# Designing an antibody against a RelE/ParE family toxin

The target is a type II toxin-antitoxin system RelE/ParE family toxin from Azospirillum.

Target sequence: MPGRVRWTPEAIQTLAGIHDYTMRTWGRQSAASIVSKLRAATRVLREHPRIGRLGQEAGTRELTSIFPFVIVYHVSGEDGWSAGRQDDVEILRIWHGAQEREEPAHEDGEVLAE

Starting Fv, with heavy (HC) and light (LC) chains each numbered sequentially: VH: QVQLQESGPGLVKPSETLSLTCTVSGYTIDHIDDWNWIRQPFGKGLEWMGYIFVVFSGVFNPSLKNRVTISRDTSKNQFSLKLSSVTAADTAVYYCARRDDTDDSVYWGQGTTVTVSS VL: DIQMTQSPSSLSASVGDRVTITCRASQDVGKNLNWYQQKPGKAPKLLIYYTKYLDSGVPSRFSGSGSGTDYTFTISSLQPEDIATYFCQQAYWIPPTFGGGTKLEIK

All structures and binding outcomes here are computational estimates, and none has been measured.

## CDR-H1, CDR-H2 and the light chain

What happens on changing HC Asp34 to Gln in CDR-H1?

Prediction: The edit is deleterious. Asp34 forms a salt bridge with Arg39 on a target helix, and the Gln variant cannot be placed confidently. The missing charge probably matters, and the starting design remains the baseline.

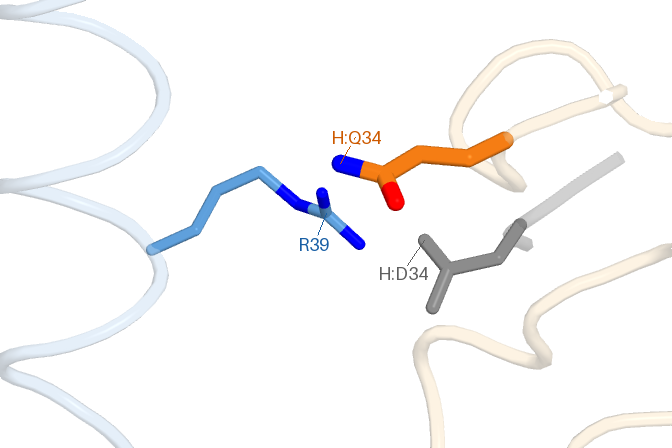
HC Asp34 to Gln beside target Arg39, with the old side chain gray, the new one orange and target residues blue. Here and below, any dashes link polar atoms that lie close in one sampled model; the text counts only contacts that most of the models share.

What about HC Phe56 to Tyr with LC Tyr50 to Arg?

Prediction: The pair is neutral and is not kept. HC Phe56 packs against target Leu15, Ala16 and His19, whereas Tyr only grazes His19. LC 50 loses its contact with target Glu47. The binder shifts and HC Val55 meets target Ala16, perhaps compensating.

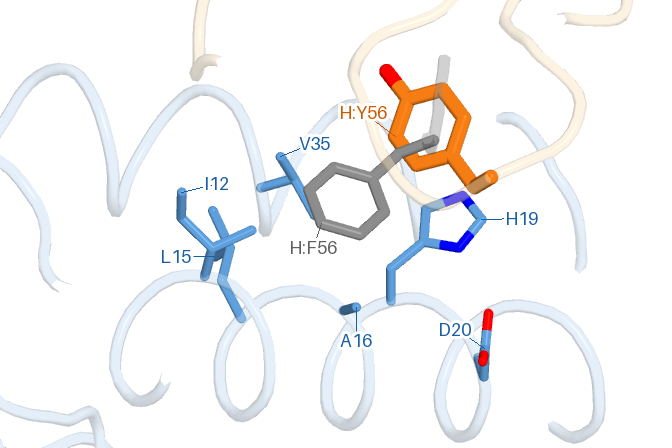
HC Phe56 to Tyr near target Leu15, Ala16 and His19.

How does HC Ile32 to Asn fare?

Prediction: This is a better predicted binder and becomes the baseline. Ile32 packs against target Trp7 and Arg39, with a backbone hydrogen bond to the latter, while Asn only brushes them and Ile12. The benefit may come from an accompanying shift that brings LC Tyr50 against target Arg43.

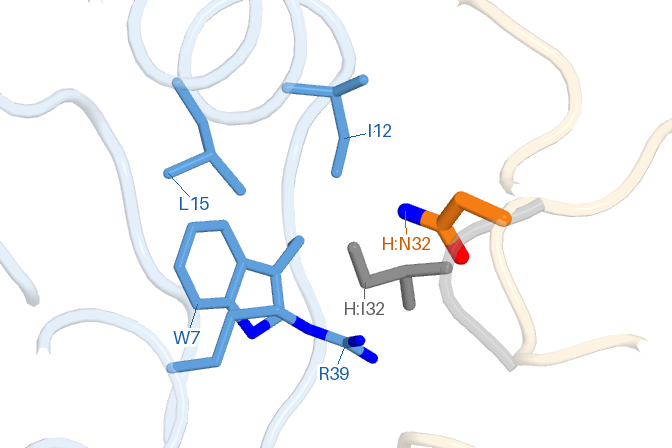
HC Ile32 to Asn near target Trp7, Ile12 and Arg39.

What does the framework edit LC Tyr49 to Asn do?

Prediction: It is tolerated, without gain. Packing against target Arg46 gives way to a hydrogen bond with it, apparently an even trade. Tyr49 stays.

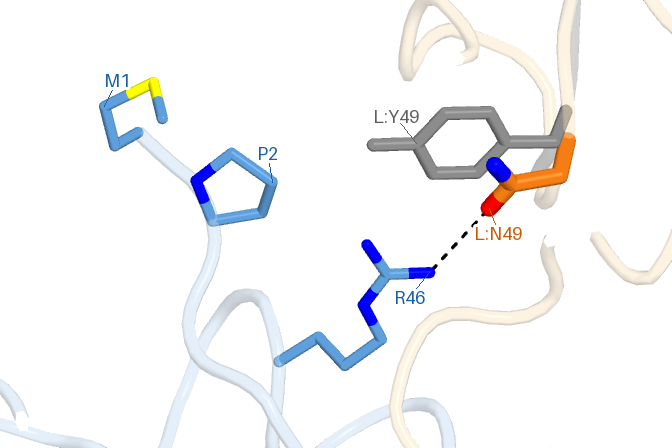
LC Tyr49 to Asn beside target Arg46.

What follows from HC Phe53 to Glu in CDR-H2?

Prediction: The calculation strongly disfavors it. Phe53 rests against target Arg39, and with Glu no reliable pose emerges. Despite the nearby positive charge, this spot seems to need a nonpolar side chain.

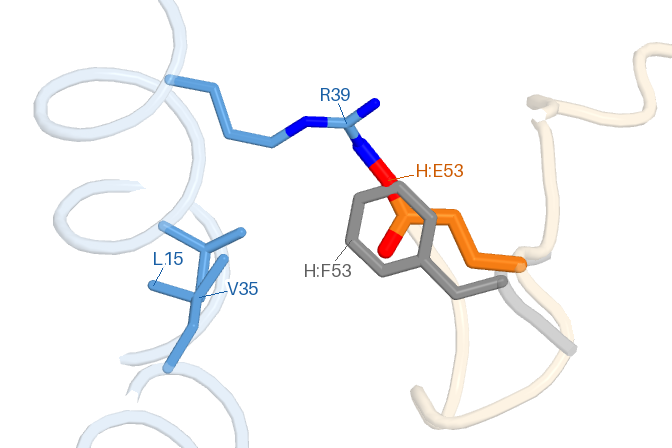
HC Phe53 to Glu near target Leu15, Val35 and Arg39.

How do HC Asp34 to Glu and LC Tyr92 to Leu fare together?

Prediction: They are beneficial, and both enter the baseline. HC Glu34 preserves the salt bridge to target Arg39, while LC Leu92, in CDR-L3, extends its packing from target Ala40 to Arg43. CDR-H2 gains contacts with target Ile12, His19 and Asp20, although CDR-H3 loses hydrogen bonds to target Val5 and Arg43. Neither edit can be credited alone.

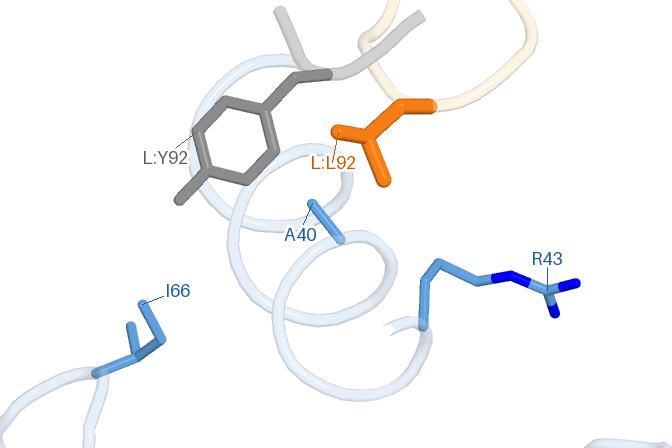
LC Tyr92 to Leu beside target Ala40 and Arg43.

## CDR-H3 and the target's arginines

What is the effect of HC Thr102 to Tyr?

Prediction: The variant is a poorer predicted binder. Both side chains pack against Arg4 and Arg6 on a target strand, and Tyr adds a hydrogen bond to Arg6. These contacts do not explain the decline. Thr102 stays.

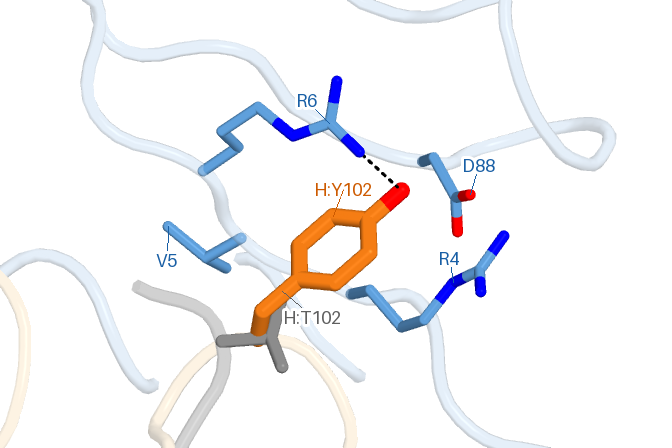
HC Thr102 to Tyr beside target Arg4 and Arg6.

And HC Asp103 to Trp?

Prediction: This edit is highly damaging. Asp103 hardly reaches target Arg46, whereas Trp packs against Arg43 and Arg46 and makes a backbone hydrogen bond to the latter. However, LC Ile94 loses target Val35. The added bulk, or the loss of an acid near arginines, may outweigh the new contacts.

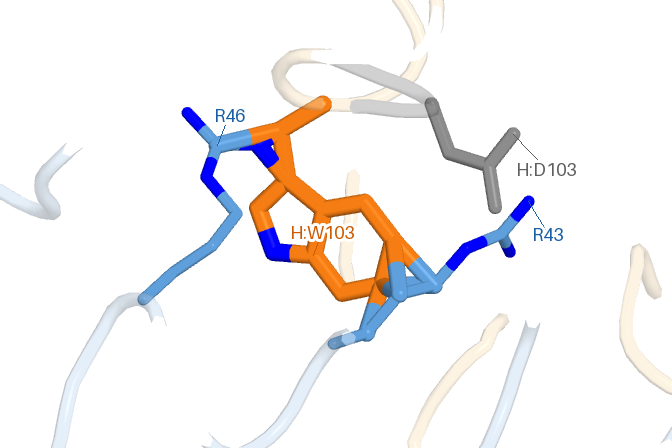
HC Asp103 to Trp near target Arg43 and Arg46, with the old binder overlaid on the new pose.

What happens with HC Asp101 to Leu?

Prediction: It is disfavored by the calculation. Asp101 lies against target Arg6, while Leu only skims Val5, Trp7 and Arg39. Contacts elsewhere also vanish, including the salt bridge from LC Lys31 to target Glu47. An acid probably suits these basic surroundings better, and Asp101 stays.

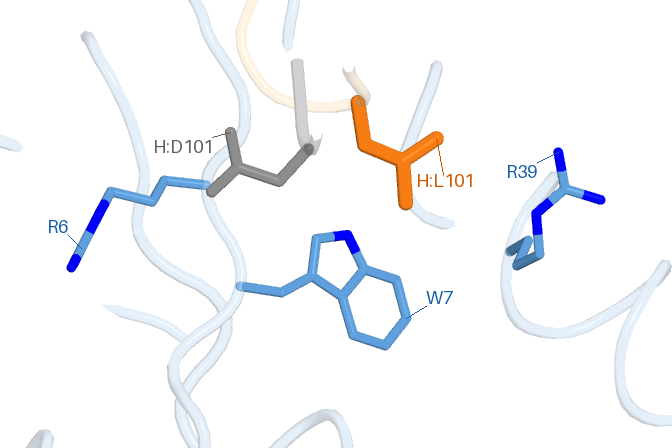
HC Asp101 to Leu near target Arg6, Trp7 and Arg39.

## CDR-H2, CDR-H3 and CDR-L3

What comes of HC Val55 to Leu with HC Arg99 to Trp?

Prediction: The combination is advantageous and becomes the baseline. Val55 packs against target Ile12 and Gln13, and Arg99 sits close to the like-charged target Arg39. Neither replacement makes a steady contact, and HC Phe53 loses target Ile12. Relief of charge repulsion is plausible, but the edits are not tested separately.

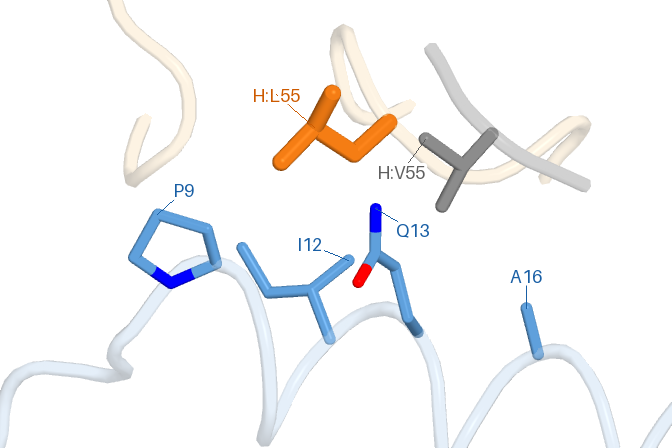
HC Val55 to Leu near target Ile12 and Gln13.

What about HC Asp101 to Glu with HC Thr102 to Arg?

Prediction: The effect is neutral, so the baseline stands. Asp101 now forms a salt bridge with target Arg43, and the longer Glu reaches Arg39 too. HC Arg102 packs against target Arg6 as Thr does, and its positive charge might offset the extra bridge.

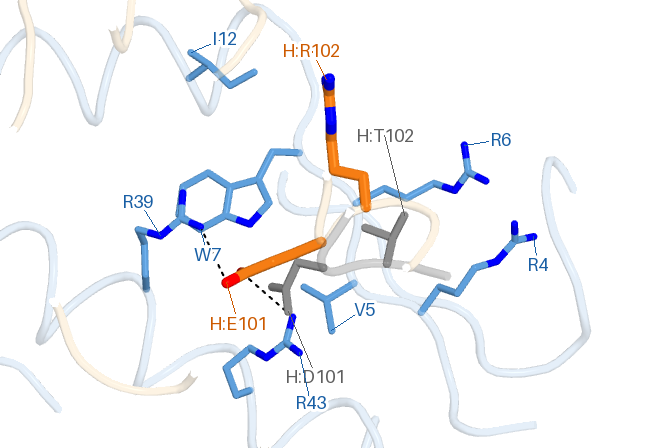
HC Asp101 to Glu and HC Thr102 to Arg near target Arg6, Arg39 and Arg43.

How does LC Trp93 to Tyr fare?

Prediction: It gives a much poorer predicted binder and is dropped. Trp93 packs against target Ala40, but Tyr finds no lasting contact. HC Val59 and LC Ile94 both lose target Val35, suggesting that the larger ring helps seat the antibody along this helix.

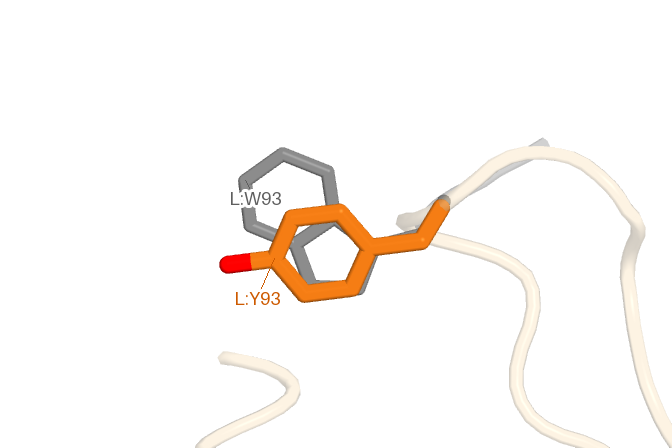
LC Trp93 to Tyr, with the old binder overlaid on the new pose and no target residue close enough to draw.

What does HC Phe53 to Leu do?

Prediction: The calculation favors it, and it joins the baseline. Phe53 has no steady contact by this step, whereas Leu packs against target Ile12. HC Phe56 also gains target Val35. Unlike Glu, Leu keeps the site nonpolar, and it may fit more snugly than the ring.

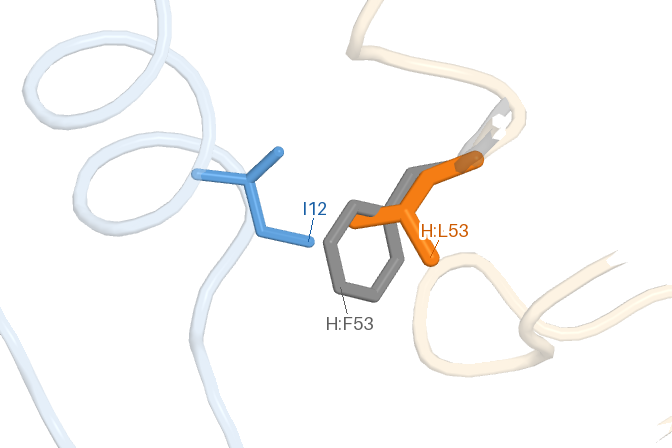
HC Phe53 to Leu beside target Ile12.

## The target's Arg4 to Trp7 strand

What results from HC Thr102 to Tyr with LC Pro96 to Tyr?

Prediction: The pair is tolerated but not adopted. HC Tyr102 adds target Arg4 to the existing Arg6 contact, and HC Tyr51 gains a hydrogen bond to target Arg39. LC 96 has no steady target contact in either form. The additions bring no evident benefit.

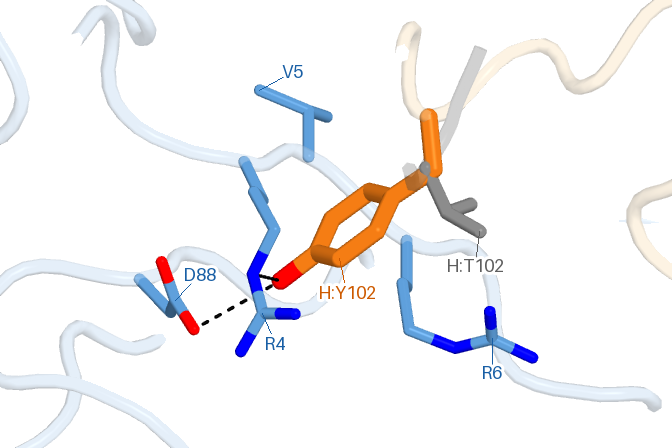
HC Thr102 to Tyr alongside target Arg4 and Arg6.

How about HC Gly58 to Glu with HC Thr102 to Tyr?

Prediction: Together they are strongly deleterious and are discarded. HC 58 trades a glancing contact with target His19 for one with Arg28, while Tyr102 spreads across target Val5, Arg6 and Trp7. HC Asp30 and Asn32 lose target Arg6, and HC Leu53 loses target Ile12, so established CDR-H1 and CDR-H2 contacts seem to pay the price.

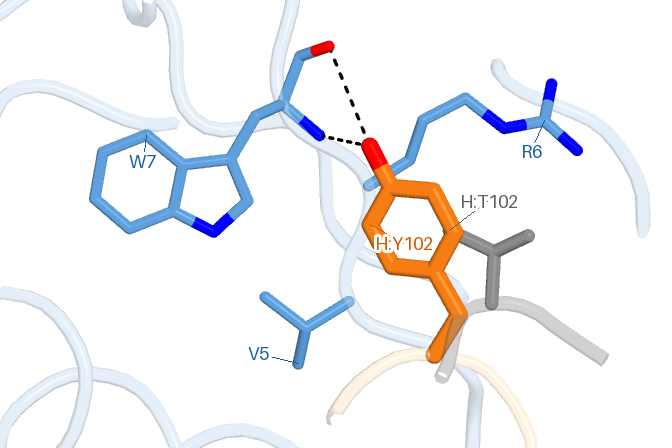
HC Thr102 to Tyr near target Val5, Arg6 and Trp7.

What does HC Thr102 to Tyr do alone on this baseline?

Prediction: It is neutral, and Thr102 stays. Tyr keeps target Arg6 and adds packing and a backbone hydrogen bond with Arg4. The previous step's loss therefore probably stems from HC Gly58 to Glu, alone or in combination, perhaps because the loop needs glycine's small size or flexibility.

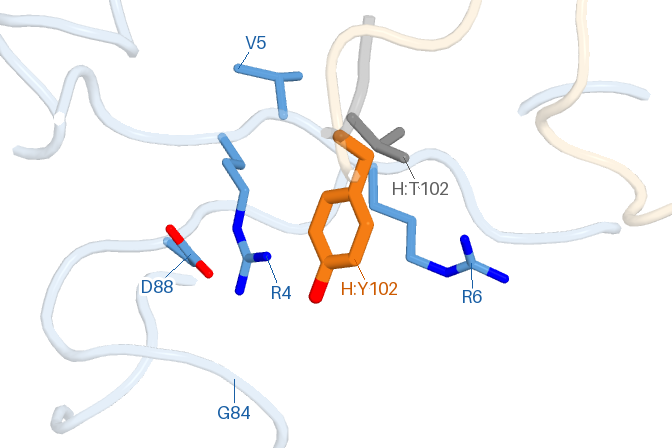
HC Thr102 to Tyr with target Arg4, Val5 and Arg6.

And HC Asp101 to Glu with HC Thr102 to Tyr?

Prediction: The result is neutral, leaving the baseline unchanged. Asp101 here bridges both target Arg39 and Arg43, while Glu keeps only Arg43. Tyr102 again adds target Arg4 to Arg6. Enlarging these side chains appears to offer nothing further.

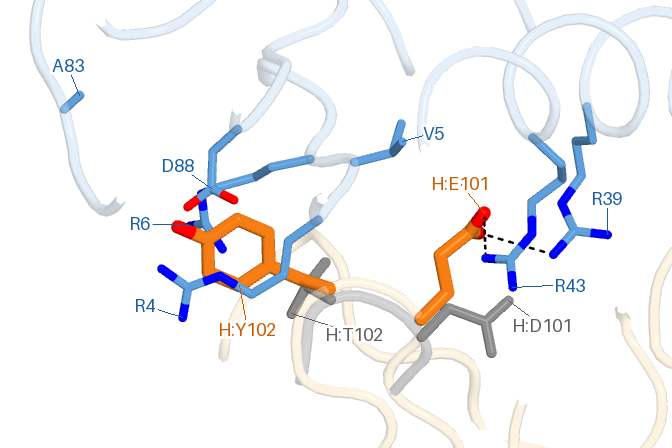
HC Asp101 to Glu and HC Thr102 to Tyr near target Arg4, Arg6, Arg39 and Arg43.

## What this target wants

The best design is a far better predicted binder than the start, with a confidently modelled interface. It carries HC Ile32 to Asn, Asp34 to Glu, Phe53 to Leu, Val55 to Leu and Arg99 to Trp, plus LC Tyr92 to Leu.

Its sequence: VH: QVQLQESGPGLVKPSETLSLTCTVSGYTIDHNDEWNWIRQPFGKGLEWMGYILVLFSGVFNPSLKNRVTISRDTSKNQFSLKLSSVTAADTAVYYCARWDDTDDSVYWGQGTTVTVSS VL: DIQMTQSPSSLSASVGDRVTITCRASQDVGKNLNWYQQKPGKAPKLLIYYTKYLDSGVPSRFSGSGSGTDYTFTISSLQPEDIATYFCQQALWIPPTFGGGTKLEIK

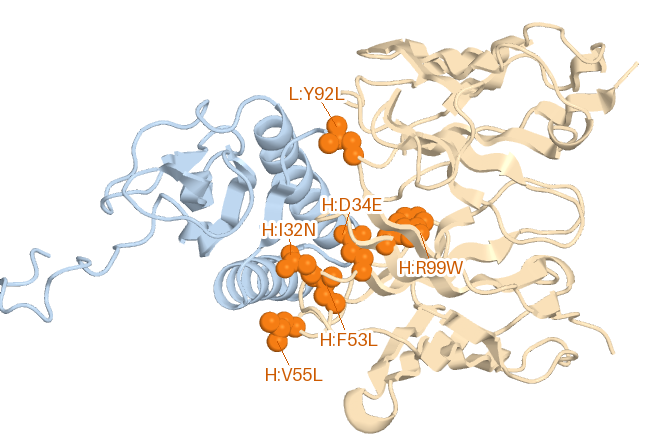
The final complex, with the target pale blue, the binder pale orange and side chains that differ from the start as orange spheres.

The predictions favor acids facing the target's arginines. In the best design, HC Glu34 pairs with Arg39, HC Asp101 with Arg39 and Arg43, HC Asp30 with Arg6, and HC Asp104 with Arg46. At the target strand, polar HC His31 and Asn32 hydrogen-bond to the backbone of Trp7.

Along the target helices, the predictions favor nonpolar packing: HC Leu53 and Leu55 on Ile12, HC Phe56 on Ala16, His19 and Val35, and LC Leu92 and Trp93 on Ala40.

They argue against removing the acid at HC 34 or 101, placing Glu at HC 53 or probably HC 58, putting Trp at HC 103, and shrinking LC Trp93. Larger residues at HC 102 bring no predicted gain, and extra local contacts are best avoided when they cost established ones elsewhere.